User: A helical phenylalanine sits amid the nonpolar side chains of this site on KhpA, a bacterial RNA-binding protein. How do mutations in an 80-residue minibinder affect its fit there?

Target: MVKTESDKEFLDFVVKALVDHPDDVKIDRKVDEMGVLLHLKVNPEDMGQIIGRSGSTARAIRTLVRIVGLKNQARVNLKIEEPEGGRSAGKKASEGLDDLKL

Starting binder: SLAEVKALMRTVEERALNAKHTLAELRAIIRSVKFGIDVMESYIANVDLSPEDRKIAEAVARINREYYAKFKAKEKKLNQ

Predicted starting complex, target first:
Amino acid sequence: MVKTESDKEFLDFVVKALVDHPDDVKIDRKVDEMGVLLHLKVNPEDMGQIIGRSGSTARAIRTLVRIVGLKNQARVNLKIEEPEGGRSAGKKASEGLDDLKL
Amino acid sequence: SLAEVKALMRTVEERALNAKHTLAELRAIIRSVKFGIDVMESYIANVDLSPEDRKIAEAVARINREYYAKFKAKEKKLNQ
Repeated sequence: MVKTESDKEFLDFVVKALVDHPDDVKIDRKVDEMGVLLHLKVNPEDMGQIIGRSGSTARAIRTLVRIVGLKNQARVNLKIEEPEGGRSAGKKASEGLDDLKL
Repeated sequence: SLAEVKALMRTVEERALNAKHTLAELRAIIRSVKFGIDVMESYIANVDLSPEDRKIAEAVARINREYYAKFKAKEKKLNQ
């Protein structure tokens, strides 16, 4: 019997080997009736390494994640979160307002 | 593609093999590589998948087995 989070551990291994800021790697695993969803967040400086030329690295990672998910008879999908600086929606006007700790 | 996945796996495993690890980190790597072997060999047995995915699984299993031996040797040295 394989542990249910082996897919997350495998993705963690792959990603941390590729990036320059392994301590910033966060993987959140959610399971629902559609399957397993792995949300990957990396340091913005590492996005280029994760995506690769023409998306080649991201495509390879998605393929590996999909295949390792077959063990659980569920689709495992990878979502790579955009860096916070690359998105302005809800930009946390409150965050810009107070920096929280003045 | 097959070439992209092979390149990724070799890059990942070489970088991991050449990096410094605590024993706990190395054991986690070994567990992940062993999982990769087991999953890919199961996948190869499932012939309902595309020929491309089958070739990918075969290549990844072979690469993971190659590096598994190297990681086990490193674990033995670190455990001394």

Advisor: The structures and binding effects are all model predictions, so experiments might show something different. Each variant is compared with the parent sequence, the best binder so far, and only an improvement is carried forward.

User: Binder Phe35 touches target Ser6, Phe10 and Val68, and binder Met40 touches target Ile67. Summarise the consequence of Phe35Ser with Met40Phe.

Advisor: Predicted binding is essentially unaltered. Ser35 has no lasting contact, while Phe40 reaches target Leu64, Ile67 and Val68. One ring may compensate for the other.

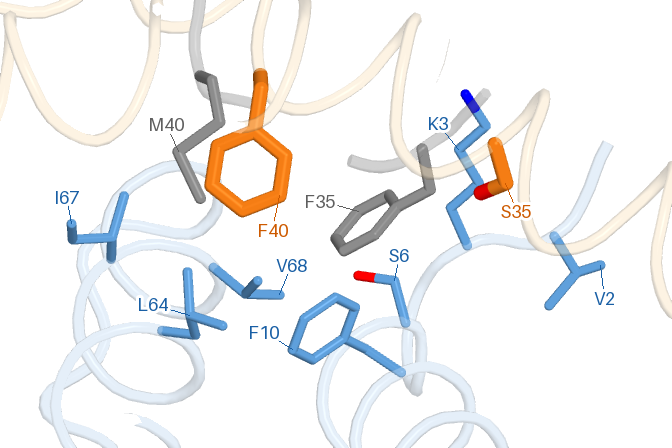
Met40Phe and Phe35Ser, with old side chains gray, new ones orange, and target residues including Phe10, Leu64 and Val68 blue. These views use one predicted model apiece and draw its polar contacts as dashes; the discussion ignores those that don't recur across predictions.

User: Binder Val12 meets target Phe13, Val14, Ala17 and Leu18, and binder Tyr43 meets target Ile67 and Leu70. Would Val12Phe with Tyr43Leu be an upgrade?

Advisor: No, more of a wash in the predictions. Both positions keep their partners, and Leu43 adds target Lys71. Position 12 apparently has room for a ring.

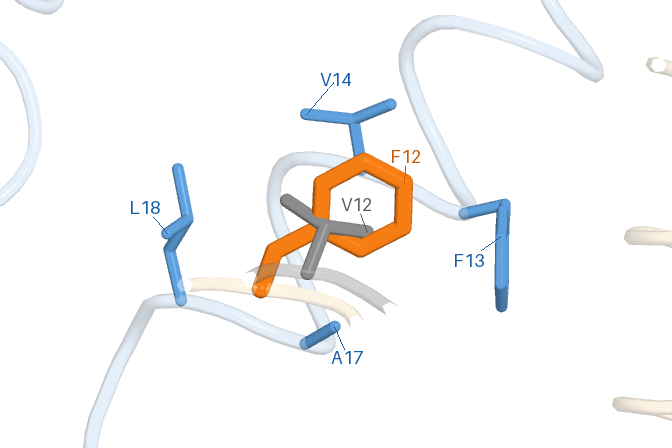
Val12Phe beside target Phe13, Val14, Ala17 and Leu18.

User: Sort Tyr43Ile alone, replacing that same ring on target Ile67 and Leu70: stronger binder, weaker binder or no change?

Advisor: A stronger predicted binder, which becomes the parent sequence. Ile43 keeps target Ile67 and trades Leu70 for Val68 and Lys71. Its compact, branched shape may fit this helix face better.

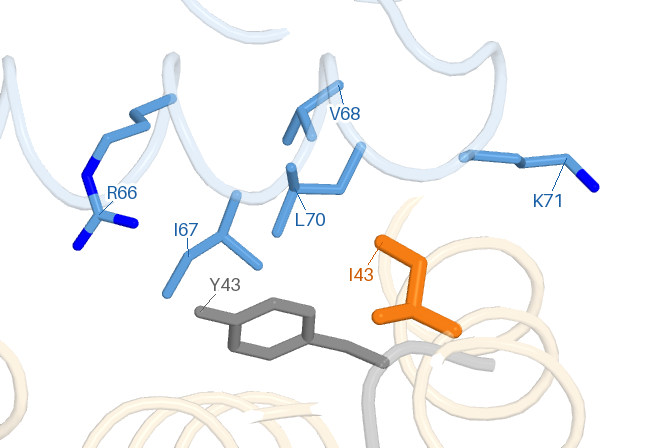
Tyr43Ile with target Ile67, Val68, Leu70 and Lys71.

User: Binder Val5 rests on target Ala60, Thr63 and Leu64, while binder Ala16 grazes target Phe13. Is Val5Met with Ala16Trp better than the parent sequence?

Advisor: No, they are predicted to be on par. Met5 keeps the same partners. Trp16 hydrogen-bonds to the target Phe13 backbone and lies against Phe13, Lys16 and Ala17. However, binder Arg15 loses its salt bridge to target Asp20, possibly offsetting that gain.

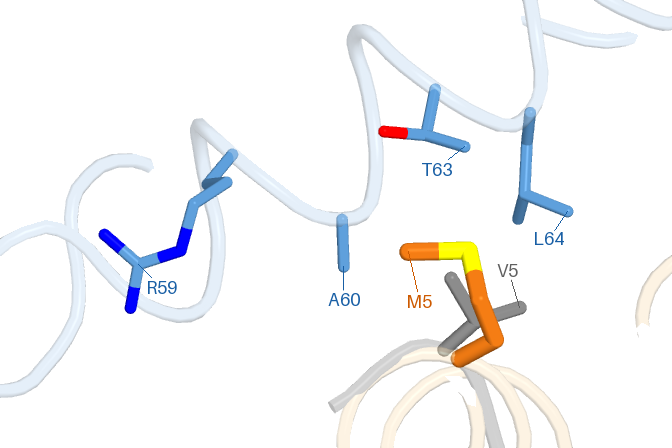
Val5Met near target Ala60, Thr63 and Leu64.

User: Binder Leu8 nestles among target Val14, Leu18, Ala60 and Ile61, and binder Glu13 skims target Phe13. What is the consequence of Leu8Lys with Glu13Phe?

Advisor: Predicted binding is greatly reduced. Lys8 leaves those partners and hydrogen-bonds to target Thr57, while the binder's new phenylalanine meets target Phe13. A charge probably suits the greasy pocket poorly, though neither mutation is tested alone.

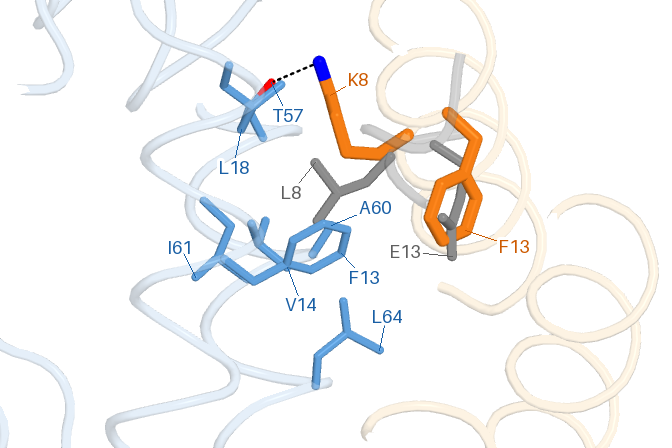
Leu8Lys and Glu13Phe with target Phe13, Leu18, Thr57 and Ile61.

User: Binder Glu4 touches target Ser56 and forms a salt bridge with Arg59, while binder Gly36 has no stable partner. Suppose someone swaps in Glu4Ile and Gly36Met. Is that an upgrade?

Advisor: Yes, a predicted upgrade, and both mutations join the parent sequence. Ile4 reaches Leu102 at the target's tail, and Met36 covers target Phe10. Added nonpolar contact may help, as may replacing a flexible glycine within a helix, but the contributions cannot be separated.

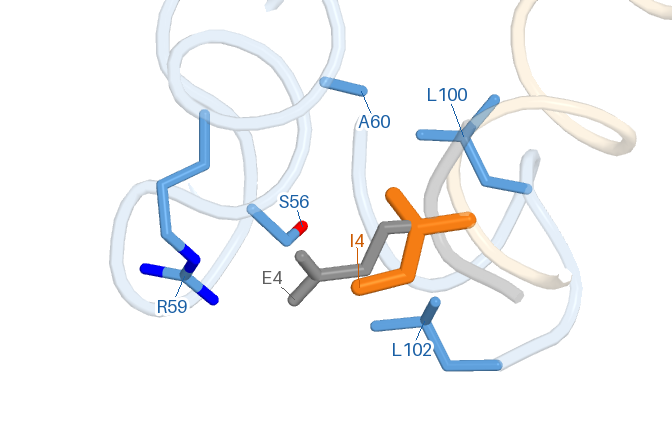
Glu4Ile with target Ser56, Arg59 and Leu102.

User: Binder Ala7 now touches target Leu100. Does Ala7Leu come out stronger, weaker or unchanged?

Advisor: No real change is predicted. Leu7 finds no consistent partner, and binder Ile4 loses target Leu102, suggesting that these tail contacts count for little.

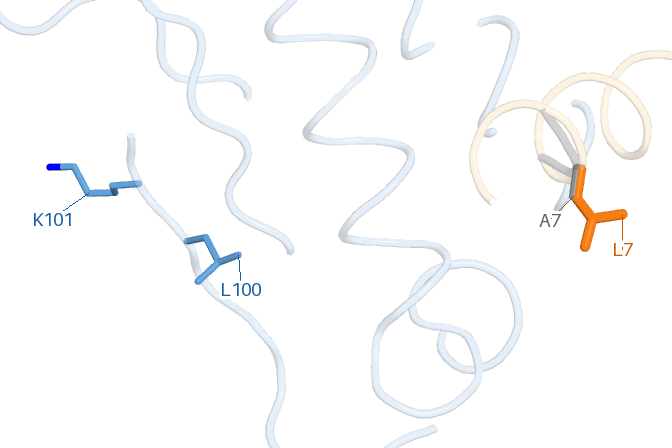
Ala7Leu with target Leu100 and Lys101.

User: Binder Ser42 brushes target Lys71, and binder Ile43 sits against target Ile67, Val68 and Lys71. Does Ser42Leu with Ile43Leu beat the parent sequence?

Advisor: No, it is a far poorer binder in the predictions. The binder shifts on the target, with Leu42 on target Lys71 and Leu43 on target Ile67 and Leu70. Leucine branches farther from the backbone than isoleucine and may fit less well near target Val68, although position 42 could also contribute.

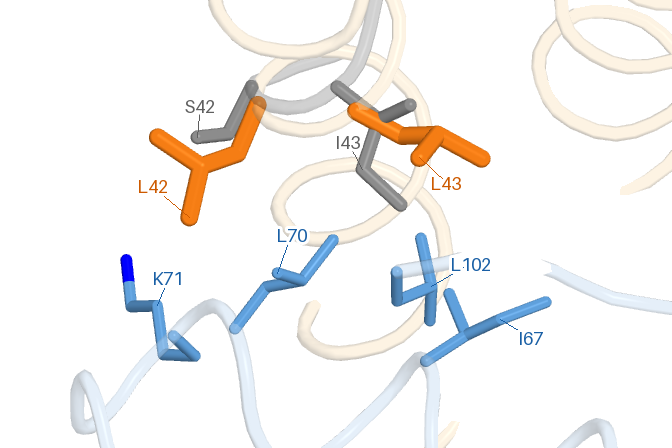
Ile43Leu and Ser42Leu near target Ile67, Leu70 and Lys71, with the old binder overlaid on the new pose.

User: Neither Ala16 nor Asn64 of the binder currently holds a target contact. Summarise the effect of Ala16Val with Asn64Leu.

Advisor: Predicted binding is enhanced, so both enter the parent sequence. Val16 only skims target Phe13 and Ala17, while binder Leu64, on the third helix, reaches target Phe10. Binder Ile4 also settles against target Arg59 and Ala60. More nonpolar cover around the target's phenylalanines may explain the gain, but neither mutation can take sole credit.

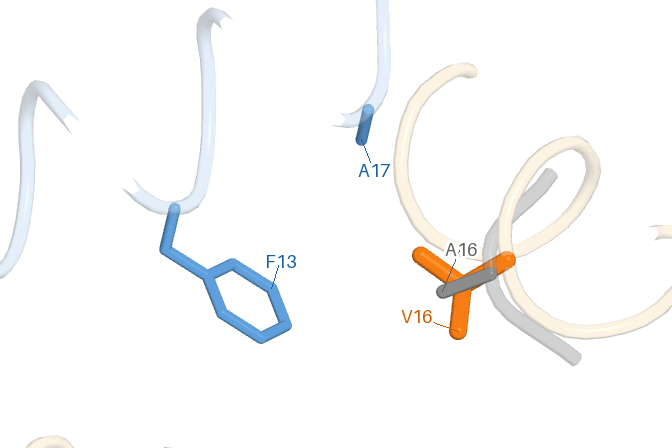
Ala16Val beside target Phe13 and Ala17.

User: Binder Ile43 still touches target Ile67, Val68 and Lys71, and binder Ala57 just reaches target Ile67. Would Ile43Val with Ala57Leu be an upgrade?

Advisor: No, a large predicted downgrade. Val43 retains only target Lys71. Leu57 leans on target Ile67, but the binder's second helix loses contacts with target Phe10 and Phe13. Valine may be too short, or the bulkier Leu57 may disturb the fit.

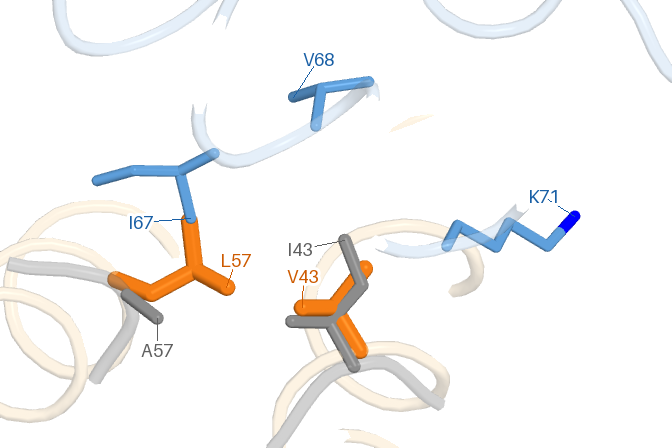
Ile43Val and Ala57Leu with target Ile67, Val68 and Lys71.

User: Binder Val12 and Ile29 both touch target Phe13, with Val12 also on target Val14, Ala17 and Leu18. Sort Val12Ile with Ile29Val: stronger, weaker or no change?

Advisor: Weaker, as modelled. Ile12 loses target Phe13 while keeping its other partners, and Val29 hardly reaches that ring. Contacts with target Phe10 also drop away, so looser packing around both rings is a plausible cause.

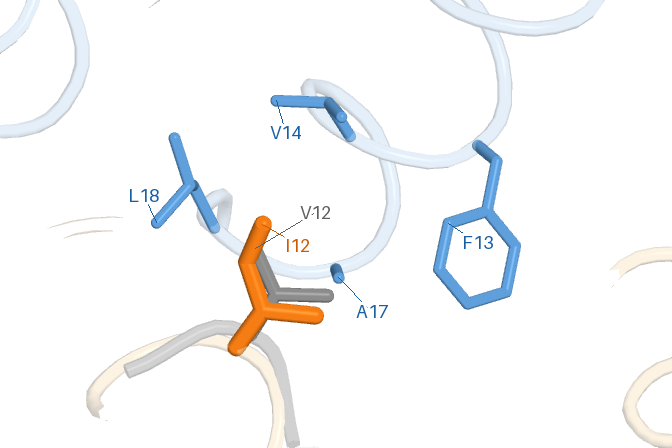
Val12Ile among target Phe13, Val14, Ala17 and Leu18.

User: Binder Ile43 and Ala57 both border target Ile67, the alanine only lightly. Is Ile43Leu with Ala57Met better than the parent sequence?

Advisor: No, it is predicted to bind more poorly. Met57 contacts target Ile67, but Leu43 sits on target Leu70 and Lys71, giving up Ile67 and Val68. This again suggests that shape matters at position 43, without isolating it.

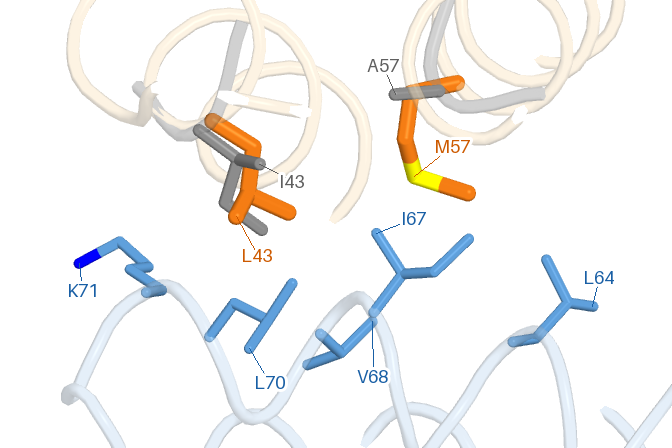
Ile43Leu and Ala57Met with target Ile67, Val68, Leu70 and Lys71.

User: What follows from Leu8Met, where the leucine occupies the pocket of target Val14, Leu18, Ala60 and Ile61?

Advisor: Computed binding stays about the same. Met8 keeps all but target Leu18, which binder Thr11 picks up. Unlike lysine, methionine is uncharged, which probably lets it stay in the pocket.

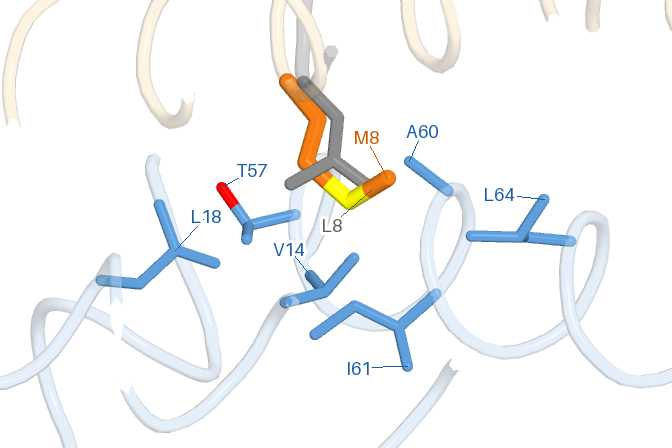
Leu8Met with target Val14, Leu18, Ala60 and Ile61.

User: Binder Arg15 hydrogen-bonds to the backbone of target Ala17, Leu18 and Val19 and pairs with Asp20. Binder Val47, in a loop, touches target Leu70. Is swapping in Arg15Met and Val47Leu an upgrade?

Advisor: No, a predicted downgrade. Met15 merely rests on target Leu18, while Leu47 keeps target Leu70. The likely cost is the arginine's hydrogen bonds and salt bridge, which a methionine side chain cannot replace.

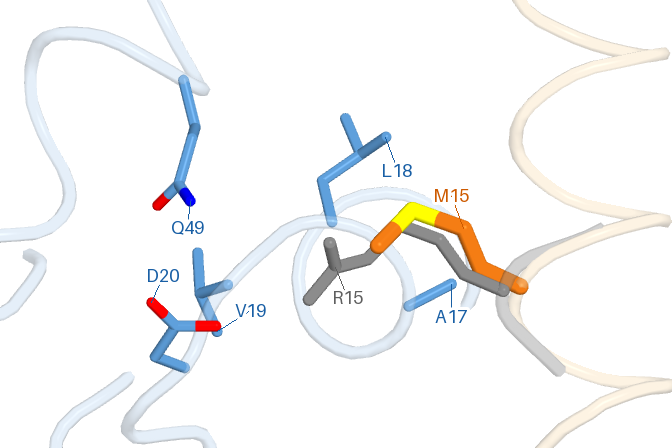
Arg15Met with target Ala17, Leu18, Val19 and Asp20.

User: Val47Ala shortens that loop residue on target Leu70. Stronger, weaker or no change?

Advisor: No appreciable change is expected. Ala47 scarcely reaches target Leu70, and binder Ser42 gains a hydrogen bond to target Lys71. The loop contact seems minor or easily offset.

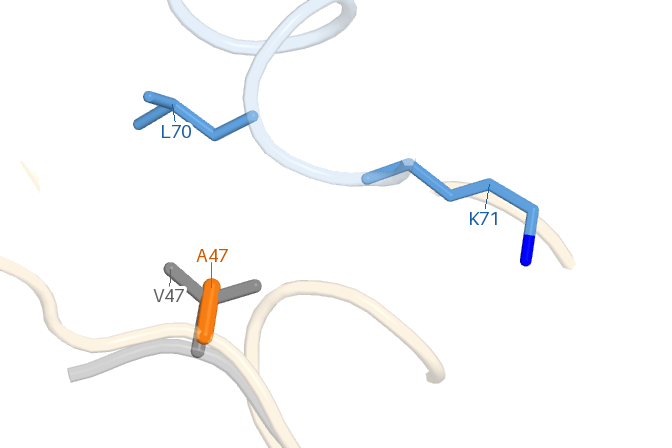
Val47Ala near target Leu70 and Lys71.

User: Binder Val12 contacts target Phe13, Val14, Ala17 and Leu18, whereas binder Ile44 has no regular target partner. Does Val12Ala with Ile44Leu improve on the parent sequence?

Advisor: No, the predictions put them on par. Ala12 keeps only target Val14, and Leu44 stays off the interface. Binder Glu13 and Val16 close in on target Phe13, perhaps compensating for the smaller side chain.

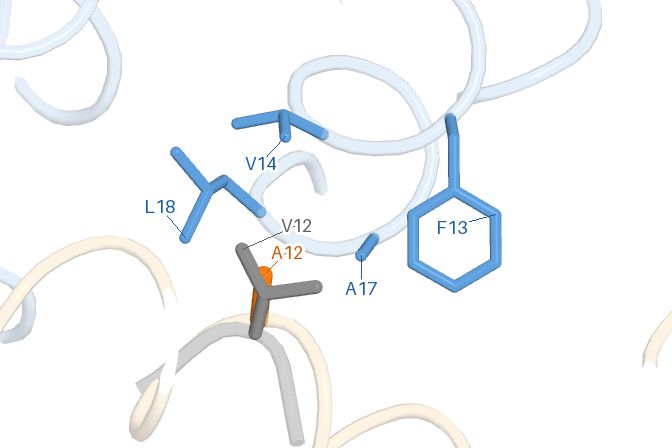
Val12Ala with target Phe13, Val14, Ala17 and Leu18.

User: Which design is best overall?

Advisor: The one carrying Glu4Ile, Ala16Val, Gly36Met, Tyr43Ile and Asn64Leu. It is predicted to bind far better than the starting binder, with a confidently modelled interface.

Final binder: SLAIVKALMRTVEERVLNAKHTLAELRAIIRSVKFMIDVMESIIANVDLSPEDRKIAEAVARILREYYAKFKAKEKKLNQ

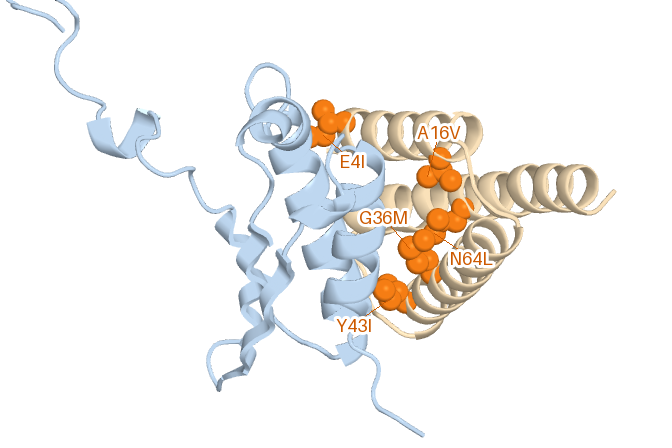
The whole final complex, with the target pale blue, the binder pale orange and side chains that differ from the start as orange spheres.

User: What does this target want from a binder?

Advisor: The predictions favor a broad nonpolar face with a polar anchor at its edge. At binder position 43 they favor isoleucine, the only residue tried there that reaches target Val68. Position 8 suits leucine or methionine in the pocket by target Val14 and Ile61. Binder Arg15 supplies the anchor, engaging the target's backbone and Asp20.

They also favor covering both target rings: Phe13 with binder residues such as Ile29 and Val33, and Phe10 with binder Met36 and Leu64. Binder positions 5, 7 and 47 look more forgiving, and position 12 accepts phenylalanine or alanine in the pairings tried.

The changes to avoid appear to be a charge at position 8, removing Arg15, replacing Ile43 with leucine or valine, and loosening the packing around target Phe13. Each of those warnings is inferred from paired mutations.